Refining an antibody Fv against GEO10372p1

An arginine projects from a helix of GEO10372p1, a protein from the melanogaster group of flies, with an acidic residue about a turn away on either side. Beside it lies a hydrophobic patch, bordered by loops and strands. All structures and binding effects described here are predicted by computation, and none has been measured.

Target: MANYYYFDIKLKLRDPTAVALTPSLFRSCVLDALDSFFCEEKPTLEIVKFCAQQHRVIFRVPEQLHDMTRISIELIGHYQQIPCHFEILETSKSSLDFEKSIEKTVAVVSDD

Starting Fv: VH: QVQLQESGPGLVKPSETLSLTCTVSGFSHSSLLWHWVRQAPGKGLEWLGVIDSYGSTLYNTPFTSRLTISVDTSKNQFSLKLSSVTAADTAVYYCARTQGGVIDHWGQGTLVTVSS VL: EIVLTQSPDFQSVTPKEKVTITCRASQSVGFFLHWYQQKPDQSPKLLIKHNNELDSGIPSRFSGSGSGTDFTLTINSLEAEDAATYYCQQFKKGQFTFGQGTKLEIK

Backbone model:
């Protein structure tokens, strides 16, 4: 039985309209980071839910890639050559949905 | 304003464990990476390791057998333990933060001297 | 492991001159190369991020260029307060690494 870790993440841009978030570009961004930062070639990454309007993605990876994936997300500084930050809203061993994770973003104090 | 402050003993005996704490103020823990970096007197910067708010760690390879980094998000703190120290471990120890792929904040540093 | 080699190790410089510091990576790091300034008896400070993006509050006399394996930090019209040690830094293969540093002293 394959075990997965789910990530609920939000792409933060200074100008949200500067670039579109798409499933294929998001997947490439994370896979390129895993390859670049950890030499992980072609890991399994599955997008579970996606909202372009909210710049929000729920995806999953095999459990053994959990730590490397989290650190890679935290190290990504550009999306499509636009400066960015990916905020991890929640991780879980069980599937997530957008409504459960929204409350955690309200608790985060912005770094200034 | 993010501020990081190192604390712990400034003198440690050889073969003992060096233990430091970094206290973070100005915001809560989030999707950020927290580093320990050291600098021996007159030498360059040496990365020791990093931890995220969920406890995931990476260590500099030579230190994997002696180094433990831990985090206590309820206290906004992360800690360093370096076992079996020698005089070569005498250095200024910095804690630091990565956001958006770069180390954007550094503590003021604390000198730890390893001497009998 | 990726080794970052800076050149020169040390340079004595005159105010108002243009100064160039290089950082060579043993393998490509793309544009994931950052520069830090450490003044005497102070903590390091972020100077340039992602090769060529000045951090907030950094004077425009500083600039970064390069890509892949060869990177350059340039200080145009050096000021006395620029006397410091400069470090490049990267992350790849699960390791953060710093260059050995370049110390600038003002004559």
């Amino acid at each position: 039985m394959a075990n997965y870790y789910y990530f609920d993440i939000k792409l933060k841009l200074r100008d949200p309209t500067a670039v579109a978030l798409t499933p294929s570009l998001f997947r490439s961004c994370v896979l390129d980071a895993l390859d670049s930062f950890f030499c992980e070639e072609k890991p399994t990454l599955e997008i579970v839910k996606f909202c372009a309007q909210q710049h929000r993605v729920i995806f999953r990876v095999p459990e053994q890639l959990h730590d490397m994936t989290r650190i890679s997300i935290e190290l990504i500084g550009h999306y499509q050559q636009i400066p960015c930050h990916f905020e991890i809203l929640e991780t879980s061993k069980s599937s997530l949905d957008f409504e459960k994770s929204i409350e955690k973003t309200v608790a985060v104090v912005s770094d200034d | 304003q993010v501020q990081l402050q190192e604390s712990g003993p400034g003198l440690v005996k050889p073969s003992e464990t060096l233990s430091l704490t970094c206290t973070v103020s100005g915001f809560s823990h989030s999707s950020l990476l927290w580093h320990w970096v050291r600098q021996a007197p007159g030498k360059g910067l040496e990365w020791l390791g990093v931890i995220d708010s969920y406890g995931s760690t990476l260590y500099n390879t030579p230190f994997t057998s002696r180094l433990t980094i831990s985090v206590d998000t309820s206290k906004n703190q992360f800690s360093l333990k370096l076992s079996s120290v020698t005089a070569a471990d005498t250095a200024v120890y910095y804690c630091a933060r990565t956001q958006g792929g770069v180390i954007d904040h550094w503590g003021q540093g604390t000198l730890v001297t390893v001497s009998s | 492991e990726i080794v970052l080699t800076q050149s020169p190790d040390f340079q004595s410089v005159t105010p108002k001159e243009k100064v160039t510091i290089t950082c060579r990576a043993s393998q490509s790091v793309g544009f994931f190369l950052h520069w830090y300034q450490q003044k005497p008896d102070q903590s390091p400070k972020l100077l340039i991020k992602h090769n060529n993006e000045l951090d907030s509050g950094i004077p425009s006399r500083f600039s970064g260029s390069g890509s892949g394996t060869d990177f350059t930090l340039t200080i145009n019209s050096l000021e006395a307060e620029d006397a410091a040690t400069y470090y490049c830094q990267q992350f790849k293969k699960g390791q953060f690494t710093f260059g050995q540093g370049t110390k600038l002293e003002i004559k």

HC and LC mark the antibody's heavy and light chains, each numbered sequentially, and unlabelled residues belong to the target. At the start, the arginine, R70, forms a salt bridge with HC D52. HC L33, HC L58, LC F91 and LC F96 cover the patch formed by F37, F38, I71 and L75.

Step 1 is HC S31→R / HC G100→T, and the modelled interface deteriorates. The new arginine in CDR-H1 still touches I88 but loses serine's hydrogen bond to its backbone. In CDR-H3, threonine settles against H85, apparently too little compensation.

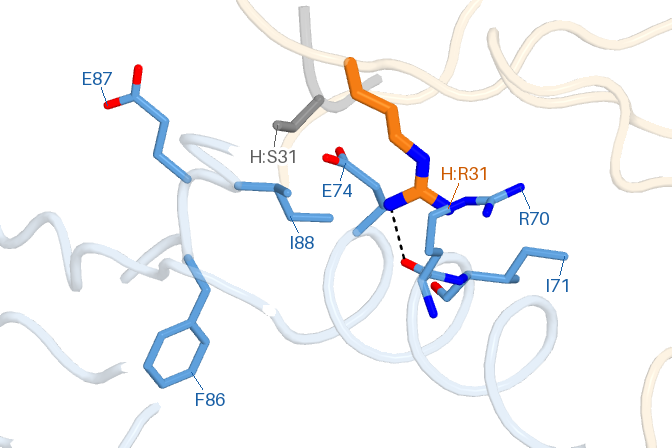
HC S31→R near E74, E87 and I88, with the old side chain gray, the new one orange and target residues blue. The close-ups each come from a single predicted structure, whose polar contacts are dashed; the text follows the consensus of the predictions, so the two can differ.

Step 2, HC S31→N / LC F31→I, leaves predicted binding about the same. Asparagine keeps the I88 backbone bond and reaches E74, while isoleucine in CDR-L1 gives up phenylalanine's contact with H78. The effects may cancel, and the starting design stays.

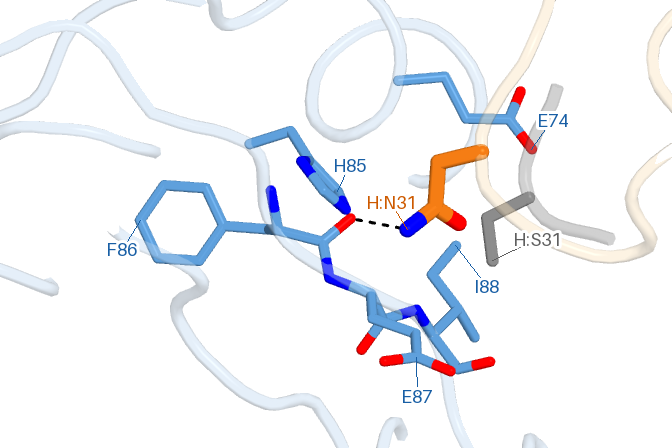
HC S31→N beside E74 and the stretch from H85 to I88.

Step 3 tries HC Y54→E / LC E53→N, a predicted loss. Glutamate in CDR-H2 adds a salt bridge to R70, but asparagine in CDR-L2 drops the hydrogen bond to H78, and HC S31 loses its bond to I88. The extra charge pair seems not to repay those losses.

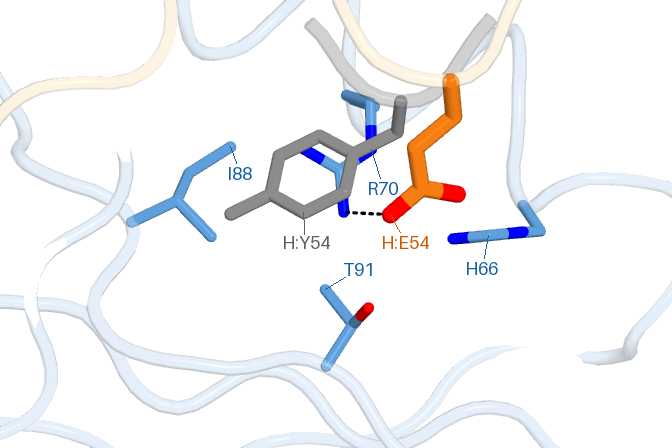
HC Y54→E with H66, R70, I88 and T91.

In step 4, HC S31→N / HC Q99→R / LC F31→N, the modelled interaction is essentially unchanged. HC N31 bonds to the backbone of F86 instead of I88, HC R99 only grazes H85, as glutamine does, and LC N31 lets go of H78. None is kept.

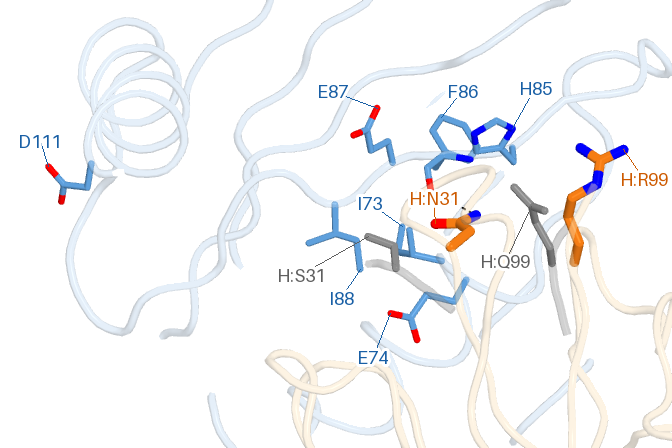
HC S31→N / HC Q99→R near E74, H85, F86 and I88.

Step 5 makes HC F27→Y / HC L33→Y / LC K92→N, and the predicted loss is large. Beforehand, HC F27 touches V109 and D111, HC L33 nestles among I71, E74 and L75, and LC K92 meets S36. The variant cannot be placed reliably, so crowding by HC Y33 against the helix is only a guess.

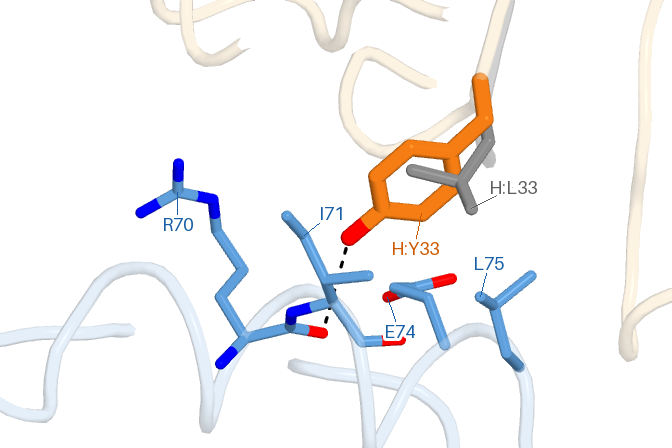
HC L33→Y with R70, I71, E74 and L75.

With step 6, HC S56→A / LC F32→I, the modelled interface improves. Alanine in CDR-H2 gives up hydrogen bonds to D67 and R70 but still rests on D67, and isoleucine takes over the CDR-L1 contact with F37. The contacts do not explain the gain, though exposed hydrogen bonds are often worth little because water competes for them. This becomes the best design so far.

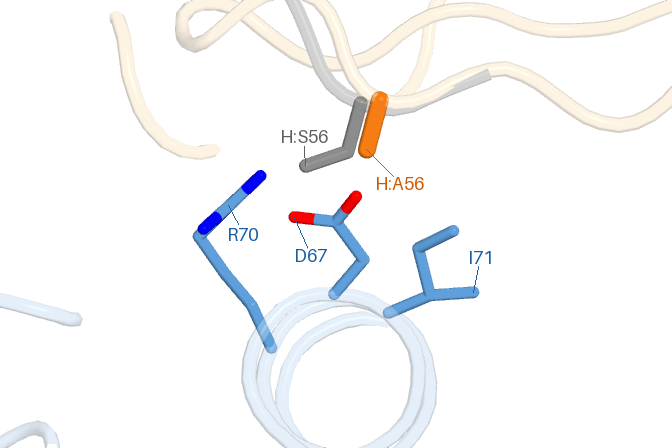
HC S56→A beside D67, R70 and I71.

Step 7, HC Q99→H / LC G94→Q, brings a predicted gain. Histidine lies against H85, which the old glutamine only brushes. In CDR-L3, LC Q94 preserves the main-chain hydrogen bond with F37 and adds contact with F38. Either addition could be responsible, and both mutations carry forward.

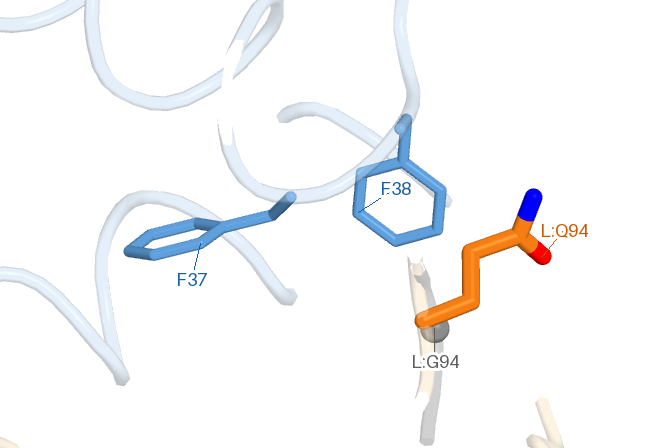
LC G94→Q beside F37 and F38.

Step 8 introduces HC D52→F / LC E53→W / LC Q94→F, and the modelled interface deteriorates sharply. No dependable binding geometry emerges. The original side chains supply the R70 salt bridge, the H78 hydrogen bond and contact with F38, so bulky aromatics plausibly cost both polar pairing and fit.

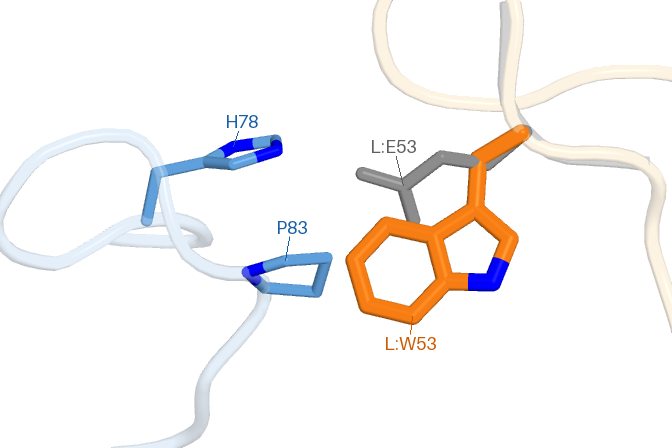
LC E53→W near H78 and P83, laid onto the earlier design's pose.

In step 9, HC G101→I / LC Q94→V, the modelled interaction gets much weaker. Isoleucine touches L75 and G77 and valine touches F37, but the main-chain bonds to E74 and F37 disappear and the antibody shifts. Beta-branched side chains restrict the backbone, perhaps excluding the loop shapes those bonds require.

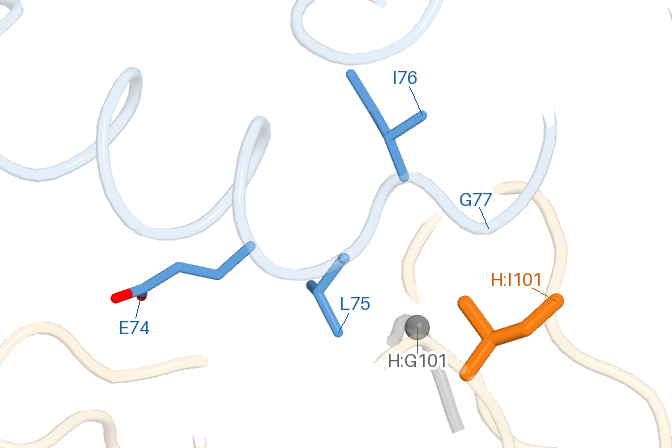
HC G101→I with E74, L75, I76 and G77.

Step 10, HC L33→A / HC L58→Q, gives a large predicted loss. Alanine loses leucine's hold on I71, E74 and L75, while glutamine keeps F38 but leaves I71. Hydrogen bonds to E74 from HC S31 and HC G101 also go. Stripping hydrophobic cover from the helix is the likely cost.

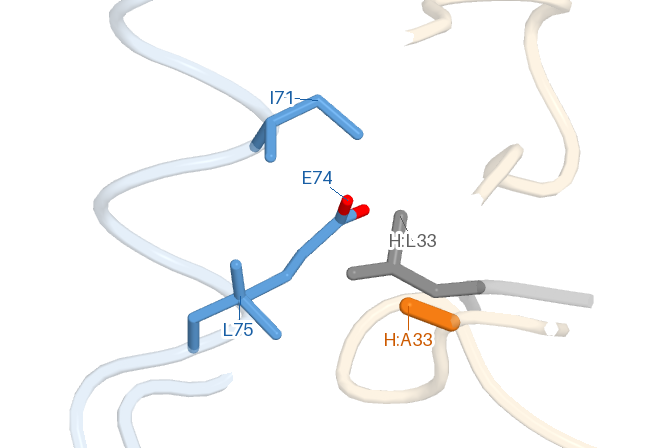
HC L33→A with I71, E74 and L75.

Step 11 is HC S31→N / HC L32→N / HC H99→L, and the modelled interaction gets stronger. HC N31 trades a hydrogen bond with E74 for packing against R70 and E74. HC N32 makes no lasting contact, where leucine only skims E74, and HC L99 stays on H85. Nearby, HC S30 gains a bond to the I88 backbone and HC A56 reaches I71, so the benefit may be partly indirect. All three mutations join the best design so far.

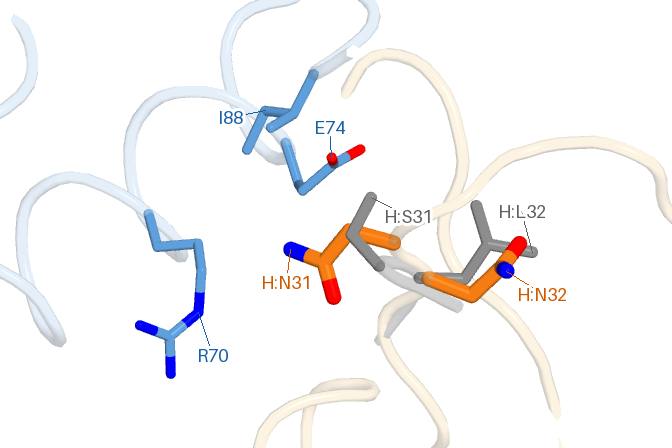
HC S31→N / HC L32→N near R70, E74 and I88.

Step 12 pairs HC S30→K / LC F91→M, for a predicted loss. Lysine exchanges the I88 backbone bond for a salt bridge with E87. Methionine scarcely reaches F37 and L75, which the phenyl ring covers, and HC L33 slips off I71. A surface charge pair may be a poor substitute for what is lost.

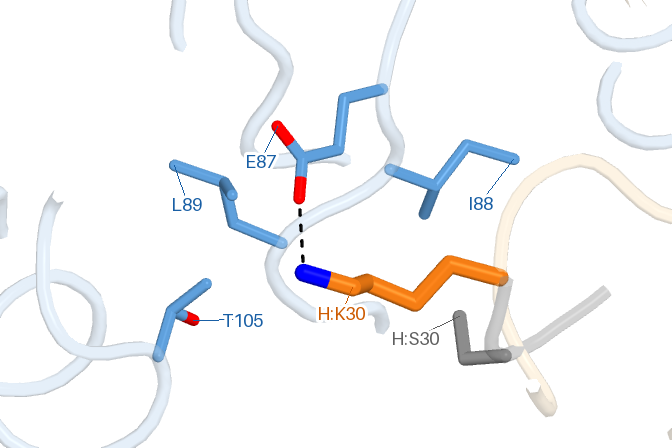
HC S30→K near E87, I88 and L89.

After step 13, HC L33→R / LC K93→Y, the modelled interface deteriorates badly. There is no trustworthy placement to inspect. Arginine would put a long, charged side chain into leucine's seat by I71 and L75, while tyrosine might disturb the main-chain bonds that LC K93 makes with S36 and F37.

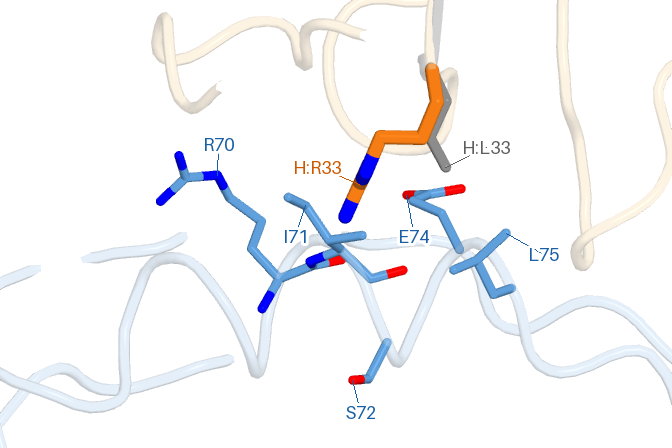
HC L33→R near I71, E74 and L75, laid onto the earlier design's pose.

Step 14, HC A56→S / HC L99→R / LC Q94→G, produces a large predicted loss. Serine recovers its bonds to D67 and R70, but arginine hardly meets H85 and glycine surrenders the F38 contact. The antibody moves, and HC G101 loses its bond to E74. The lost contacts appear to matter more than serine's hydrogen bonds.

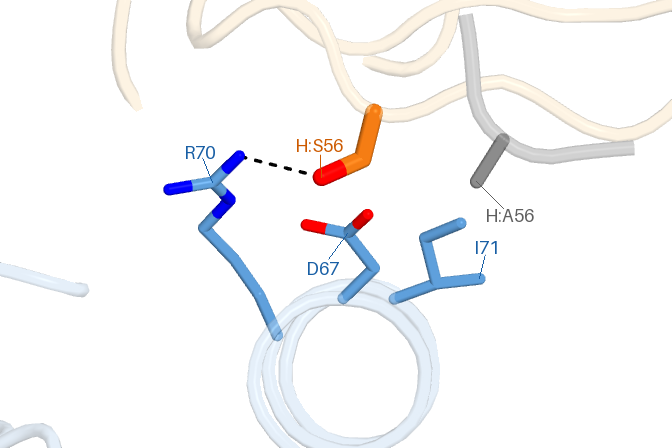
HC A56→S beside D67, R70 and I71.

With step 15, HC Y54→Q / LC Q94→Y, the modelled interaction gets weaker. HC Q54 still touches R70, and LC Y94 keeps the existing contacts while adding a bond to the F38 backbone. These contacts offer no clear cause, though an aromatic face may suit R70's guanidinium better than glutamine or the glutamate of step 3.

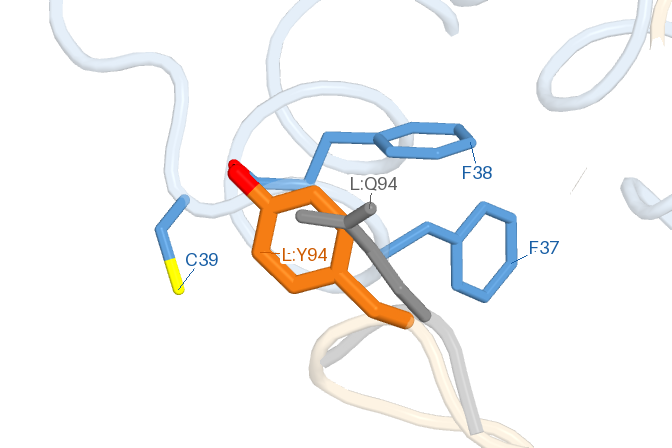
LC Q94→Y with F37, F38 and C39.

Step 16 makes HC N31→K / HC L58→Y, and the modelled interface deteriorates greatly. Lysine leaves R70 and E74 to bond with the backbone of I88 and L89, while tyrosine retains leucine's partners, F38 and I71. HC S30 loses its I88 bond and HC A56 loses I71, suggesting that the larger side chains displace their neighbours.

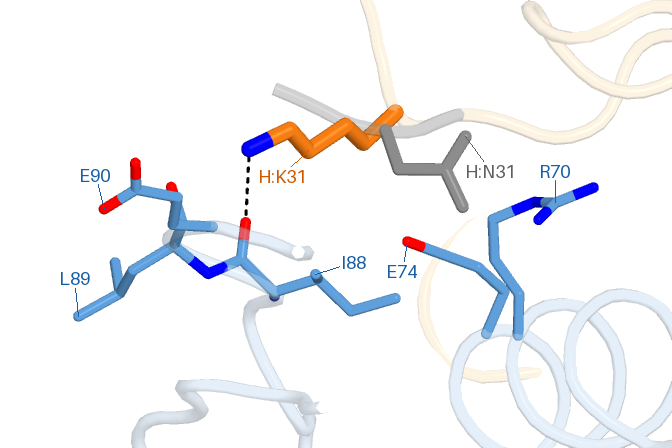
HC N31→K near R70, E74, I88 and L89.

The best design overall comes from step 11, a large predicted gain over the start, with a confidently modelled interface. It carries HC S31→N / HC L32→N / HC S56→A / HC Q99→L / LC F32→I / LC G94→Q.

Final Fv: VH: QVQLQESGPGLVKPSETLSLTCTVSGFSHSNNLWHWVRQAPGKGLEWLGVIDSYGATLYNTPFTSRLTISVDTSKNQFSLKLSSVTAADTAVYYCARTLGGVIDHWGQGTLVTVSS VL: EIVLTQSPDFQSVTPKEKVTITCRASQSVGFILHWYQQKPDQSPKLLIKHNNELDSGIPSRFSGSGSGTDFTLTINSLEAEDAATYYCQQFKKQQFTFGQGTKLEIK

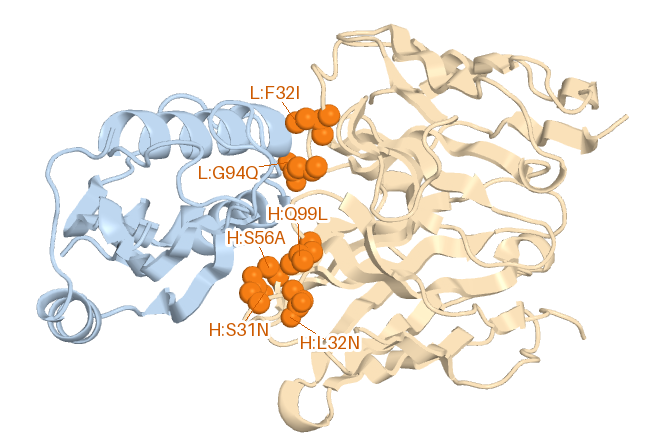
The final complex, with the target pale blue, the antibody pale orange and side chains that differ from the start as orange spheres.

Because the mutations come in groups, preferences at single positions remain inferences. The predictions favor close-fitting hydrophobic cover over F37, F38, I71 and L75, supplied by HC L33, HC L58, LC I32, LC F91 and LC F96. Around R70 they favor acidic HC D52, aromatic HC Y54 and neutral HC N31, with small HC A56 against D67 and I71. HC L99 suits H85, LC Q94 suits F38, and LC E53 offers H78 a hydrogen bond. Bonds to the target's backbone from HC S30, HC G101, LC K93 and LC Q94 look worth preserving.

The predictions disfavor designs that replace HC L33, put long basic side chains at HC 30 or HC 31, branch HC 101, or place valine or an aromatic at LC 94. A new salt bridge is not expected to help when it comes at the expense of hydrophobic packing or a backbone hydrogen bond.